The binder covers a broad, largely hydrophobic surface of strands, loops and flanking helices on a glycoside hydrolase family 5 protein from an unclassified Wolbachia. The target sequence may represent just one domain. All structures and binding effects described here are computed, and none has been measured.

Target: MSAKSIPENSKMLFWQTGVRKGANVFNRKVDSDLIKAAKEYKIGFIRLAPDKFETTQRDFLLGNADNYPGLISKDLKVLKDVLDAFHQQKIPVVLTMLSLPGSRWKQNNNDKDDLRLWSDQAFQKQAAKFWQDLARELKDHPAIVGYNILNEPHPERLYNTNNSAIHNVEQSRIQKDLFRFYSSMVYSIRRIDLKTPIILDSAGQIKPVKPKRNFLAECIANFMYNFVEKSFLQL

Starting 85-residue minibinder: MPRPFFFSRPSFPLSEDEDGIAFVLPPSPDESEEEIENRVLFAVNFAEDLSSRRGDDAPMRLVITVPSPDGDSRTRRFEFDLERR

Predicted structure:
């Protein structure tokens, strides 16, 4: 196998060449206090969740998580202004969402889980459309270093709402549901944006399932190691 | 402004094309070797699933990078050839 077949680009190199400290930002203010704090704590990027940006009777950007109508233009302009402000300060941004169609953030859903994304293919199509629409608008934005599809996904809550314990059969189903969702988002985004890293959250309580026997054996046999370092950043 | 921290959960920046998939697994400060290995396995699980949905016979390469705060010479890199089904 000759030269690498996997693309390298400046946005992926940002992640590959160092460990970056991030900070979550939930508001639209990019002021001197934020910039000073980011410098003091050596923050290498902002993870922006715009869901708390002020609106009247709608879900920010989504309009309505119950039936996605397309990006809300007013909200998109607000988001772009925030991204432009971070870019002017040379602070890279990971864009995430607390809500997606069929997965309205609990605090915006009368403190109740919205799990329709995991059980209803119509909402997975709406979520895919949302990310495709958003990627179309942001694909060349110089501040963006990643799309973090959904903050803290909880597909396991379809099967067990009482505690963290998950039966093995449900665990396999939950992983398949998560991967189907992620694959749909990846393919939809890539129809528009070929370069921006897509950032996946683990689903907390899902443990990895060993791959098929032959696949796992080949993966292990092809393992290559540099020096292993369990270095921790100060916090 | 909240105190800085990494992602709220282990996160996997990825990039892909028709020939392969690249993941980055940024370490957390207190992450054990077993936890890192589980994240590698999770990335492999997803790459296998994503590859299986493509429906072509082309080989797919998976590259997983675990960057180091101590510089590029300490960065761990894992490379795999994914079997087609």
């Amino acid at each position: 196998m000759s030269a690498k077949s996997i693309p390298e680009n400046s946005k992926m190199l940002f992640w590959q060449t160092g460990v970056r400290k991030g900070a979550n930002v939930f508001n639209r203010k990019v002021d001197s206090d934020l910039i000073k704090a980011a410098k003091e704590y050596k923050i290498g990027f902002i993870r922006l969740a715009p869901d708390k940006f002020e609106t009247t009777q709608r879900d920010f950007l989504l309009g309505n998580a119950d039936n996605y109508p397309g990006l809300i233009s007013k909200d998109l302009k607000v988001l772009k202004d925030v991204l432009d402000a971070f870019h002017q300060q040379k602070i890279p941004v990971v864009l995430t969402m607390l809500s997606l169609p069929g997965s309205r953030w609990k605090q915006n859903n009368n403190d109740k889980d919205d799990l329709r994304l995991w059980s209803d293919q119509a909402f997975q199509k709406q979520a895919a459309k949302f990310w495709q629409d958003l990627a179309r608008e942001l694909k060349d934005h110089p501040a963006i270093v990643g799309y973090n599809i959904l903050n803290e996904p909880h597909p396991e809550r379809l099967y067990n709402t009482n505690n963290s314990a998950i039966h093995n059969v449900e665990q396999s189903r939950i992983q398949k549901d998560l991967f189907r969702f992620y694959s749909s988002m990846v393919y939809s985004i890539r129809r528009i944006d070929l370069k921006t890293p897509i950032i996946l959250d683990s689903a907390g309580q899902i443990k990895p399932v060993k791959p098929k026997r032959n696949f796992l054996a080949e993966c292990i046999a092809n393992f290559m190691y540099n020096f292993v370092e369990k270095s921790f950043l100060q916090l | 402004m909240p105190r800085p921290f990494f992602f709220s959960r282990p996160s996997f920046p990825l990039s892909e094309d028709e020939d392969g998939i690249a993941f980055v697994l940024p370490p957390s400060p207190d992450e054990s070797e077993e936890e890192i290995e589980n994240r590698v396995l999770f990335a492999v699980n997803f790459a296998e699933d994503l590859s299986s949905r493509r429906g072509d016979d082309a080989p797919m390469r998976l590259v997983i990078t675990v960057p180091s705060p101590d510089g590029d010479s300490r960065t761990r890199r894992f490379e795999f050839d994914l079997e087609r089904r």

Each round edits the best design so far, called the reference, and is judged against it.

## Round 1: R9→Y

Problem: Is the R9→Y variant predicted to be the better binder?

Solution: No, it is predicted to be comparable, and the reference stays. In a binder loop, R9 lies against target E152 and hydrogen-bonds to the backbone of target S202. Tyrosine only grazes target I198, but the binder moves, bringing its L41, R76 and F80 against target L216, F223 and F215, respectively. These gains may offset the lost polar contacts.

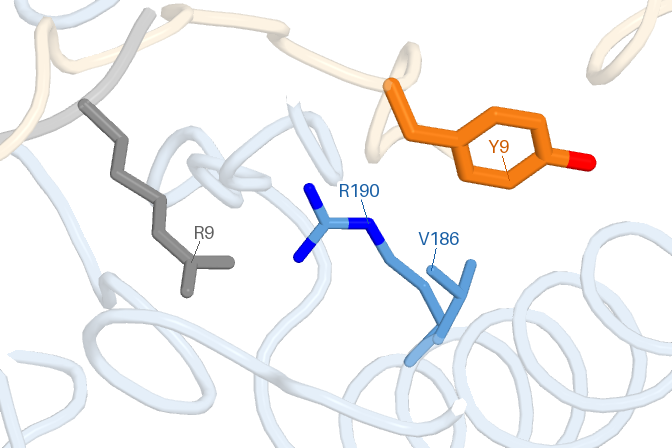
R9→Y near target V186 and R190, with the old binder overlaid on the new pose, the old side chain gray, the new one orange and target residues blue. These views use one predicted model apiece and draw its polar contacts as dashes; the description keeps to bonds found in a majority of the models.

## Round 2: P29→D

Problem: What does P29→D do to predicted affinity?

Solution: It reduces it sharply, so the edit is dropped. Binder P29 has no lasting target contact, yet the aspartate variant cannot be placed reliably. Proline restricts the backbone and may shape this loop leading into the binder's helix.

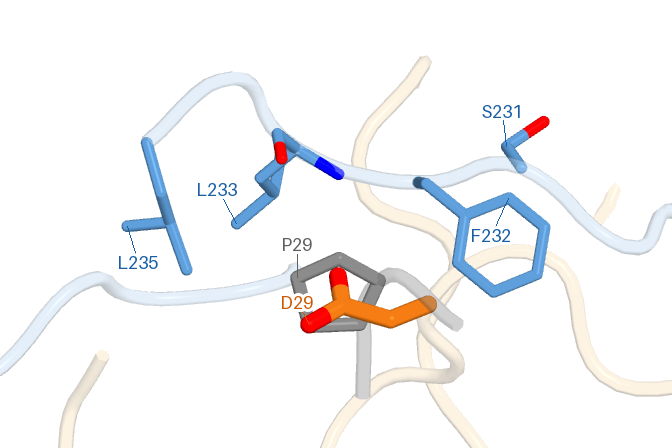
P29→D overlaid on the earlier pose, near target S231, F232, L233 and L235.

## Round 3: F23→E

Problem: How does F23→E compare with the reference?

Solution: It is predicted to underperform badly and is discarded. F23, in the binder's second strand, only brushes target M12, and the glutamate variant has no dependable binding arrangement. The ring may support the binder's own fold, a job poorly suited to a charged group.

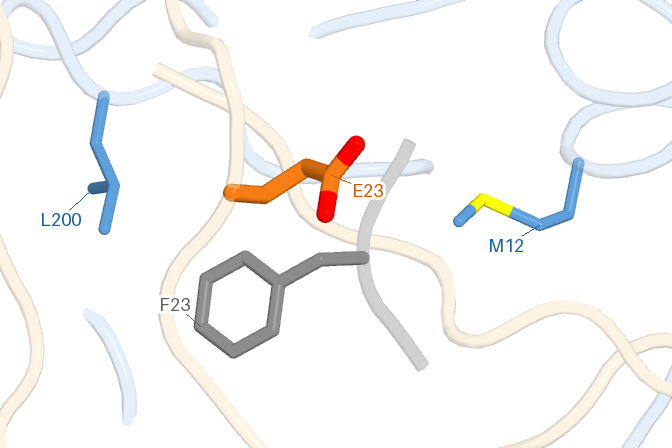
F23→E overlaid on the earlier pose, with target M12 and L200.

## Round 4: D72→S

Problem: What is the binding verdict on D72→S?

Solution: Indifferent, with no real change predicted, so D72 stays. This binder loop residue just reaches target T17, while serine makes no persistent contact. The charge apparently contributes little.

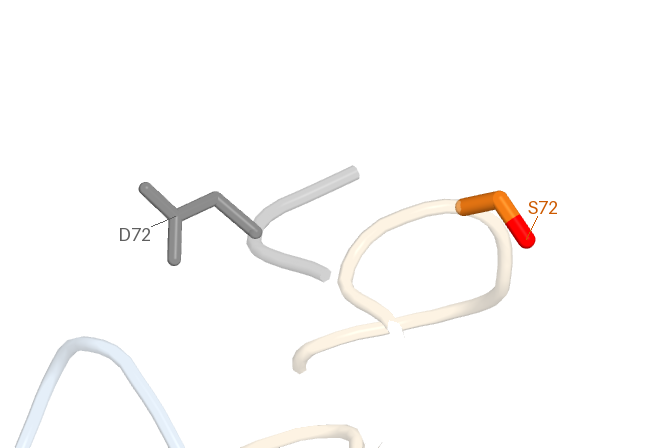
D72→S, with the old binder overlaid on the new pose and no target residue near enough to draw.

## Round 5: F78→L

Problem: Is F78→L predicted to improve binding?

Solution: Yes, and the variant becomes the reference. In the binder's fourth strand, F78 rests against target F223, whereas leucine meets E218 and C219 of the same target helix. The binder resettles, adding contact between its L50 and target V186 while losing those of its P67 with target V19 and its F80 with target C219. A smaller side chain that is still hydrophobic may fit this helix more easily.

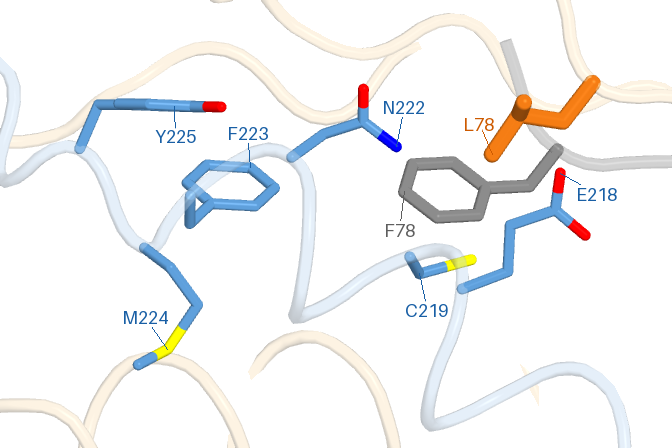
F78→L beside target E218, C219 and F223.

## Round 6: P67→R

Problem: What happens to predicted affinity with P67→R?

Solution: It falls steeply, and proline is retained. In this reference, binder loop residue P67 lies against target F223. Arginine instead meets target G18 and V19 and hydrogen-bonds to the backbone of target Q16. As the binder moves, its R9 trades the bond to target S202 for a salt bridge with target E152. The new polar contacts apparently cannot replace proline's compact shape and rigidity.

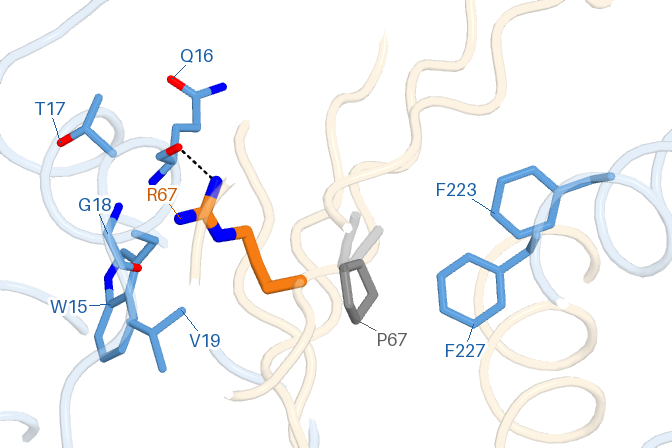
P67→R with target Q16, G18, V19 and F223.

## Round 7: P13→V/F46→L/D49→H

Problem: How does P13→V/F46→L/D49→H fare against the reference?

Solution: It is predicted to outperform it, and all three edits carry forward. In the binder's first strand, valine keeps proline's contacts with target W15 and I199 and adds M12. In the binder's helix, L46 still meets target F179 and Y182 but gives up S183 and L200. H49 stays against target F179, as aspartate did, and adds a hydrogen bond to its backbone. The complex also rearranges, seating binder F5 against target A23, L34 and A37.

Valine suits a strand better than proline, and histidine removes a negative charge beside an aromatic ring. Either could help, but no edit can be credited individually.

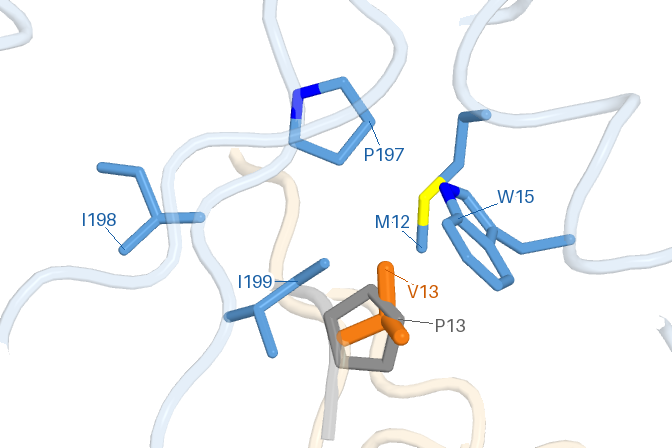
P13→V with target M12, W15 and I199.

## Round 8: L14→N/D17→E/N45→Y

Problem: What is the verdict on L14→N/D17→E/N45→Y?

Solution: Very unfavorable: much weaker binding is predicted, and the set is rejected. In the binder's first strand, L14 touches target V186 and pairs its backbone with target I198, while D17 meets target P7. Helical binder residue N45 contacts target F179 and V209, hydrogen-bonding to the latter's backbone. The variant yields no trustworthy complex. Losing leucine's hydrophobic surface or asparagine's bond could matter, but the effects cannot be separated.

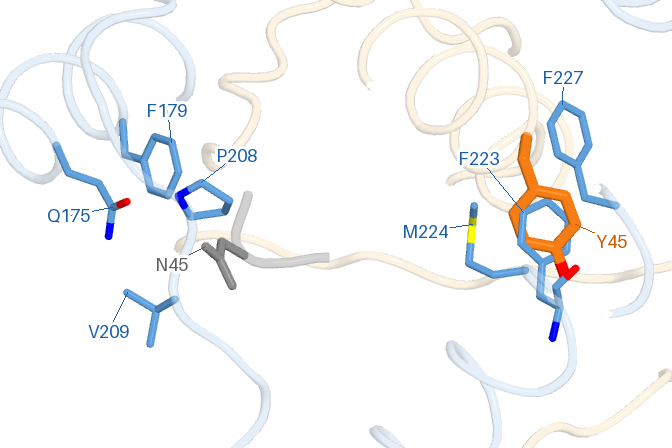
N45→Y overlaid on the earlier pose, near target F179, P208 and V209.

## Round 9: D19→Q/R61→D/P69→V

Problem: Is D19→Q/R61→D/P69→V predicted to give the better binder?

Solution: No, a far worse one, so the reference stands. Binder loop residues D19 and P69 skim the target, the former at K4 and S5 and the latter at V19. R61, in the binder's third strand, meets target M1. These modest contacts do not explain why the variant has no reliable placement. The charge reversal or the lost proline might disturb the binder itself.

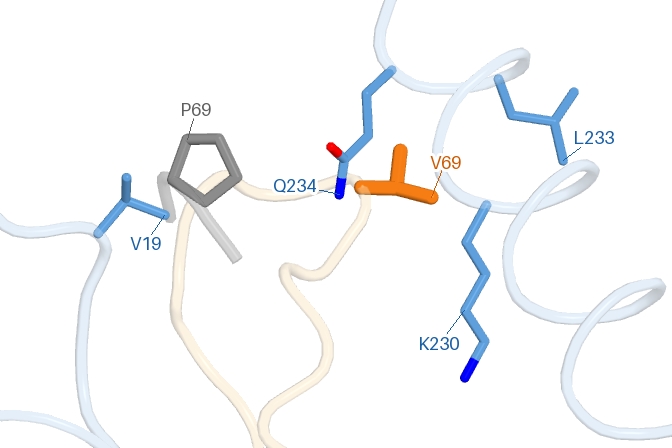
P69→V overlaid on the earlier pose, near target V19, K230, L233 and Q234.

## Round 10: I21→L

Problem: What does I21→L do to the modelled affinity?

Solution: It lowers it, and isoleucine stays. I21, in the binder's second strand, makes no regular target contact, and leucine scarcely reaches target I6. Elsewhere, binder F7 gains target F45, but binder F5 leaves target L34, A37 and A38. The cost may be indirect, since isoleucine's branching favors a strand and could help position neighboring segments.

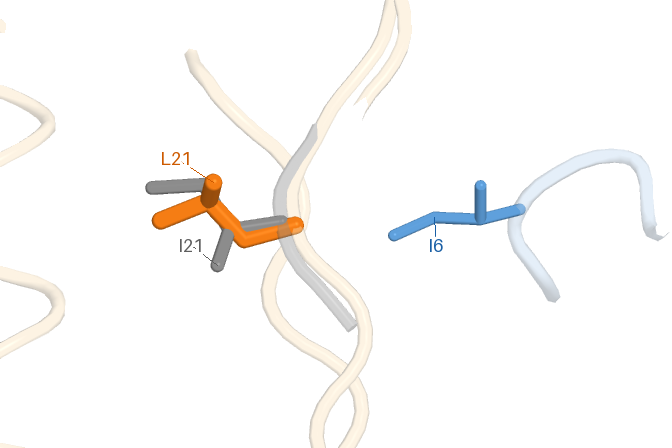
I21→L beside target I6.

## Round 11: L14→W/I21→K/R76→Y

Problem: How does L14→W/I21→K/R76→Y measure up to the reference?

Solution: It is predicted to fall far short and is set aside. Binder W14 preserves the backbone pairing with target I198 but loses leucine's contact with target V186. K21, like isoleucine, stays clear of the target. In a binder loop, Y76 keeps arginine's contact with target F227 and adds F223 and K230. The binder is displaced, and its F5 again leaves target L34, A37 and A38. Bulk at 14 or charge at 21 may outweigh the added aromatic contact, though neither is isolated.

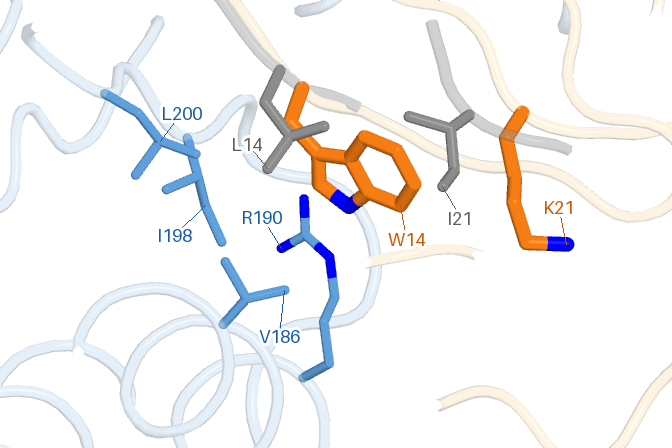
L14→W/I21→K with target V186, R190, I198 and L200.

## Round 12: L14→I/D17→S/E33→D

Problem: What is the binding verdict on L14→I/D17→S/E33→D?

Solution: Unfavorable, with weaker binding predicted, so none is kept. Binder I14 still pairs with target I198, exchanges target V186 for L200 and gains a backbone hydrogen bond to target R190. Binder S17 and helical D33 retain their predecessors' contacts with target P7 and V228, respectively. The binder's position changes, and its F5 loses target L34, A37 and A38. That may explain the decline, but it cannot be traced to one edit.

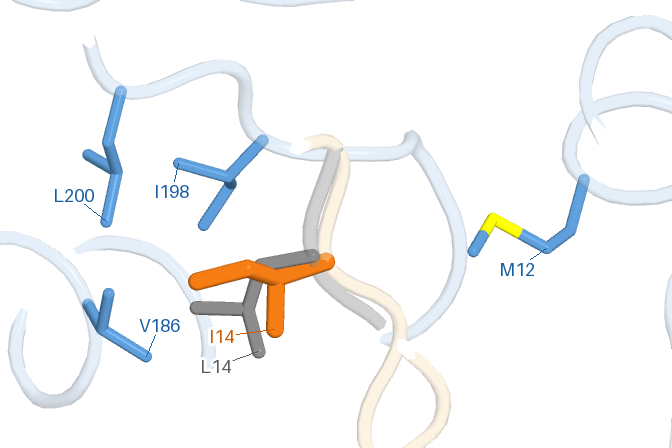
L14→I among target V186, I198 and L200.

## Round 13: F6→Y

Problem: Is the F6→Y variant predicted to bind better?

Solution: No, about equally, and F6 remains. This binder loop residue hydrogen-bonds to target N24 through its backbone with either ring in place. Tyrosine loses the side-chain packing against that asparagine, while binder V40 gains target F223. The backbone probably matters more here than the added hydroxyl.

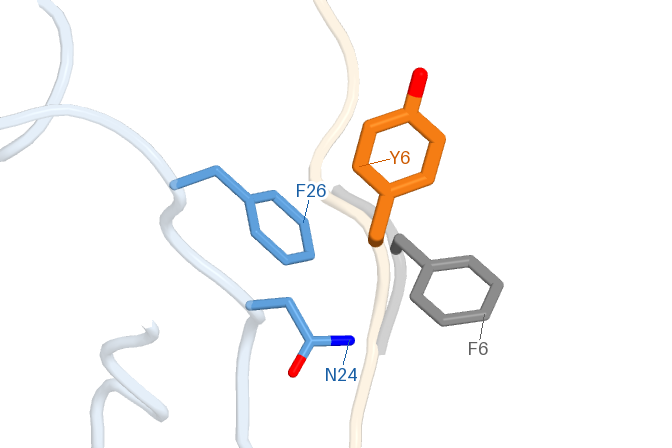
F6→Y beside target N24 and F26.

## Round 14: S8→Y

Problem: What does S8→Y do to predicted affinity?

Solution: It raises it, making this variant the reference. Binder loop residue S8 bonds backbone to backbone with target G22 and touches target R47. Tyrosine keeps both and also reaches target A23 and F45, plausibly covering nonpolar strand surface that serine is too small to fill. In the binder's helix, V40, V44 and E48 gain target F223, P211 and L216, respectively.

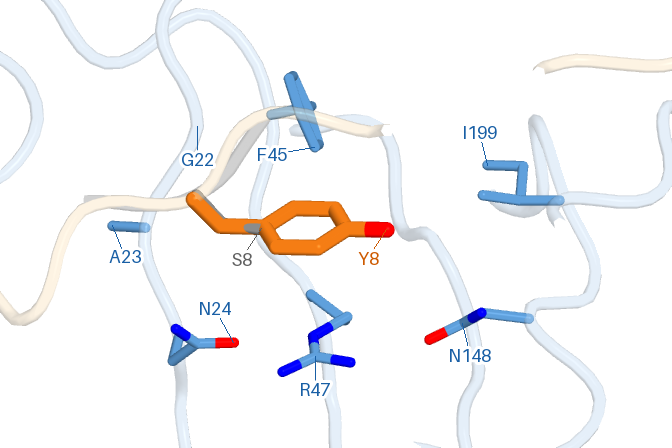
S8→Y with target G22, A23, F45 and R47.

## Round 15: P67→R

Problem: How does P67→R compare with the current reference?

Solution: It is predicted to underperform and is not adopted. Binder P67 now sits against target G18 and V19. Arginine exchanges these contacts for a hydrogen bond to the backbone of target Q16, and binder Y8 loses target A23. As in round 6, that bond seems a poor trade for proline.

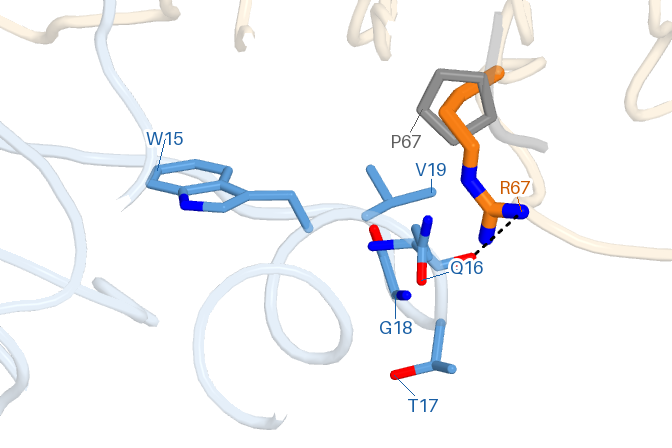
P67→R near target Q16, G18 and V19.

## Round 16: P67→N

Problem: What is the verdict on P67→N?

Solution: Unfavorable: binding is predicted to weaken, so P67 stays. Asparagine leaves target G18 and V19 and only brushes target W15. Binder V66 and R76 gain target F223, but V40, V44 and E48 lose the contacts acquired in round 14. With both short and long polar replacements faring worse, proline's control of the loop is a likely explanation.

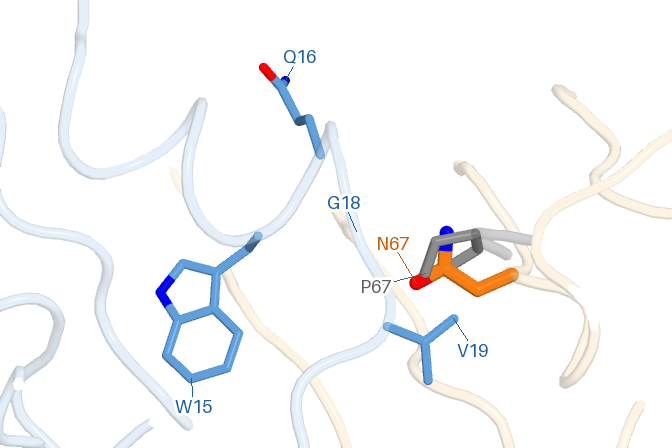
P67→N near target W15, G18 and V19.

## Round 17: L14→K

Problem: Is L14→K predicted to strengthen binding?

Solution: No, it is predicted to weaken it greatly, and leucine is kept. Binder K14 maintains the backbone pairing with target I198, but loses target V186 and brings a positive charge close to target R190. Repulsion and lost hydrophobic contact probably both contribute, despite a new salt bridge between binder E34 and target K207.

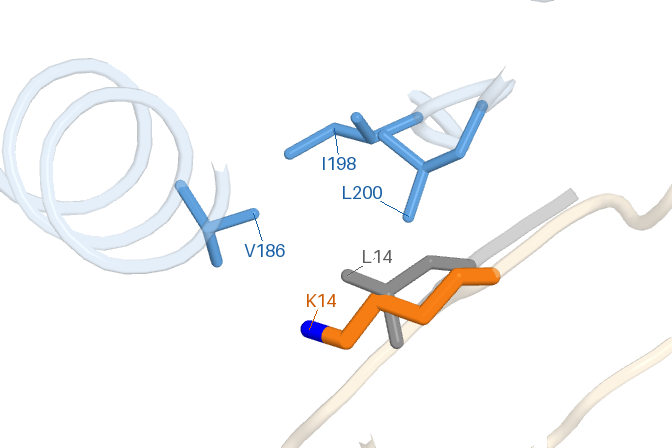
L14→K among target V186, I198 and L200.

## Round 18: F12→Y/L14→V/F80→V

Problem: What does F12→Y/L14→V/F80→V do to predicted affinity?

Solution: It leaves it about the same, and the reference holds. In the binder's first strand, Y12 keeps the backbone pairing with target L200 and contact with S202, but loses D201. V14 still pairs with target I198, swaps target V186 for L200 and adds a backbone bond to target R190. In the fourth strand, V80 retains target C219 but no longer reaches F215 or L216. Gains elsewhere, including a hydrogen bond from binder H49 to target S183, may compensate.

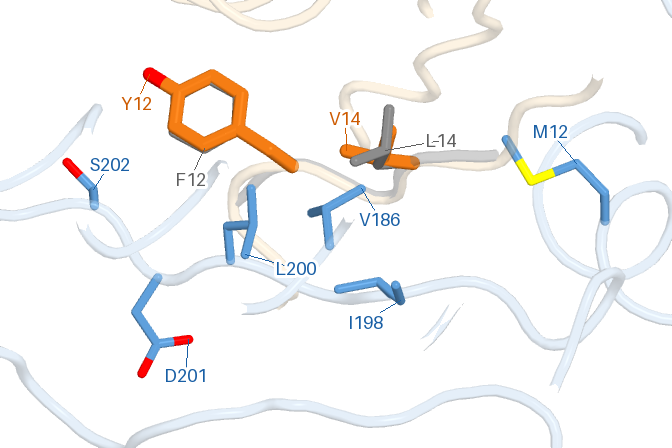
F12→Y/L14→V with target V186, I198, L200 and S202.

## What the target wants

The best design comes from round 14 and carries S8→Y/P13→V/F46→L/D49→H/F78→L. It is predicted to bind far better than the starting design, in a confidently modelled complex.

Final design: MPRPFFFYRPSFVLSEDEDGIAFVLPPSPDESEEEIENRVLFAVNLAEHLSSRRGDDAPMRLVITVPSPDGDSRTRRLEFDLERR

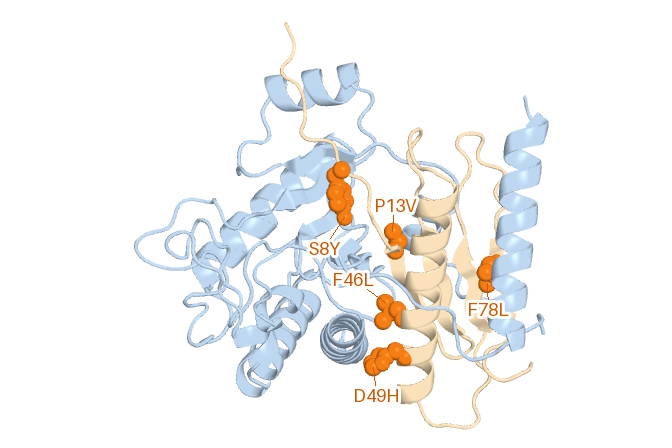
The final complex, with the target pale blue, the binder pale orange and side chains that differ from the start as orange spheres.

The predictions favor backbone pairing supported by hydrophobic side chains. Binder F6 and Y8 pair with target N24 and G22, and binder F12 and L14 with target L200 and I198. An aromatic ring at binder position 8 suits the patch at target A23, F45 and R47. Binder F5 lies against target L34, A37 and A38, contacts that several poorer variants lose. Position 14 appears to need a moderate aliphatic side chain: leucine serves, and valine is tolerated in one combination, although the set containing isoleucine fares worse.

Along the target's helices, the models favor leucine at binder position 78, beside target C219, I220 and F223. They also favor L46 and H49 against target F179 together with V13 against target M12, W15 and I199, a benefit established only for the trio.

The predictions argue against lysine at binder position 14, near target R190, and against polar replacements for binder P67. They also favor keeping binder I21, F23 and P29, which have little direct contact with the target but may hold the binding surface in shape.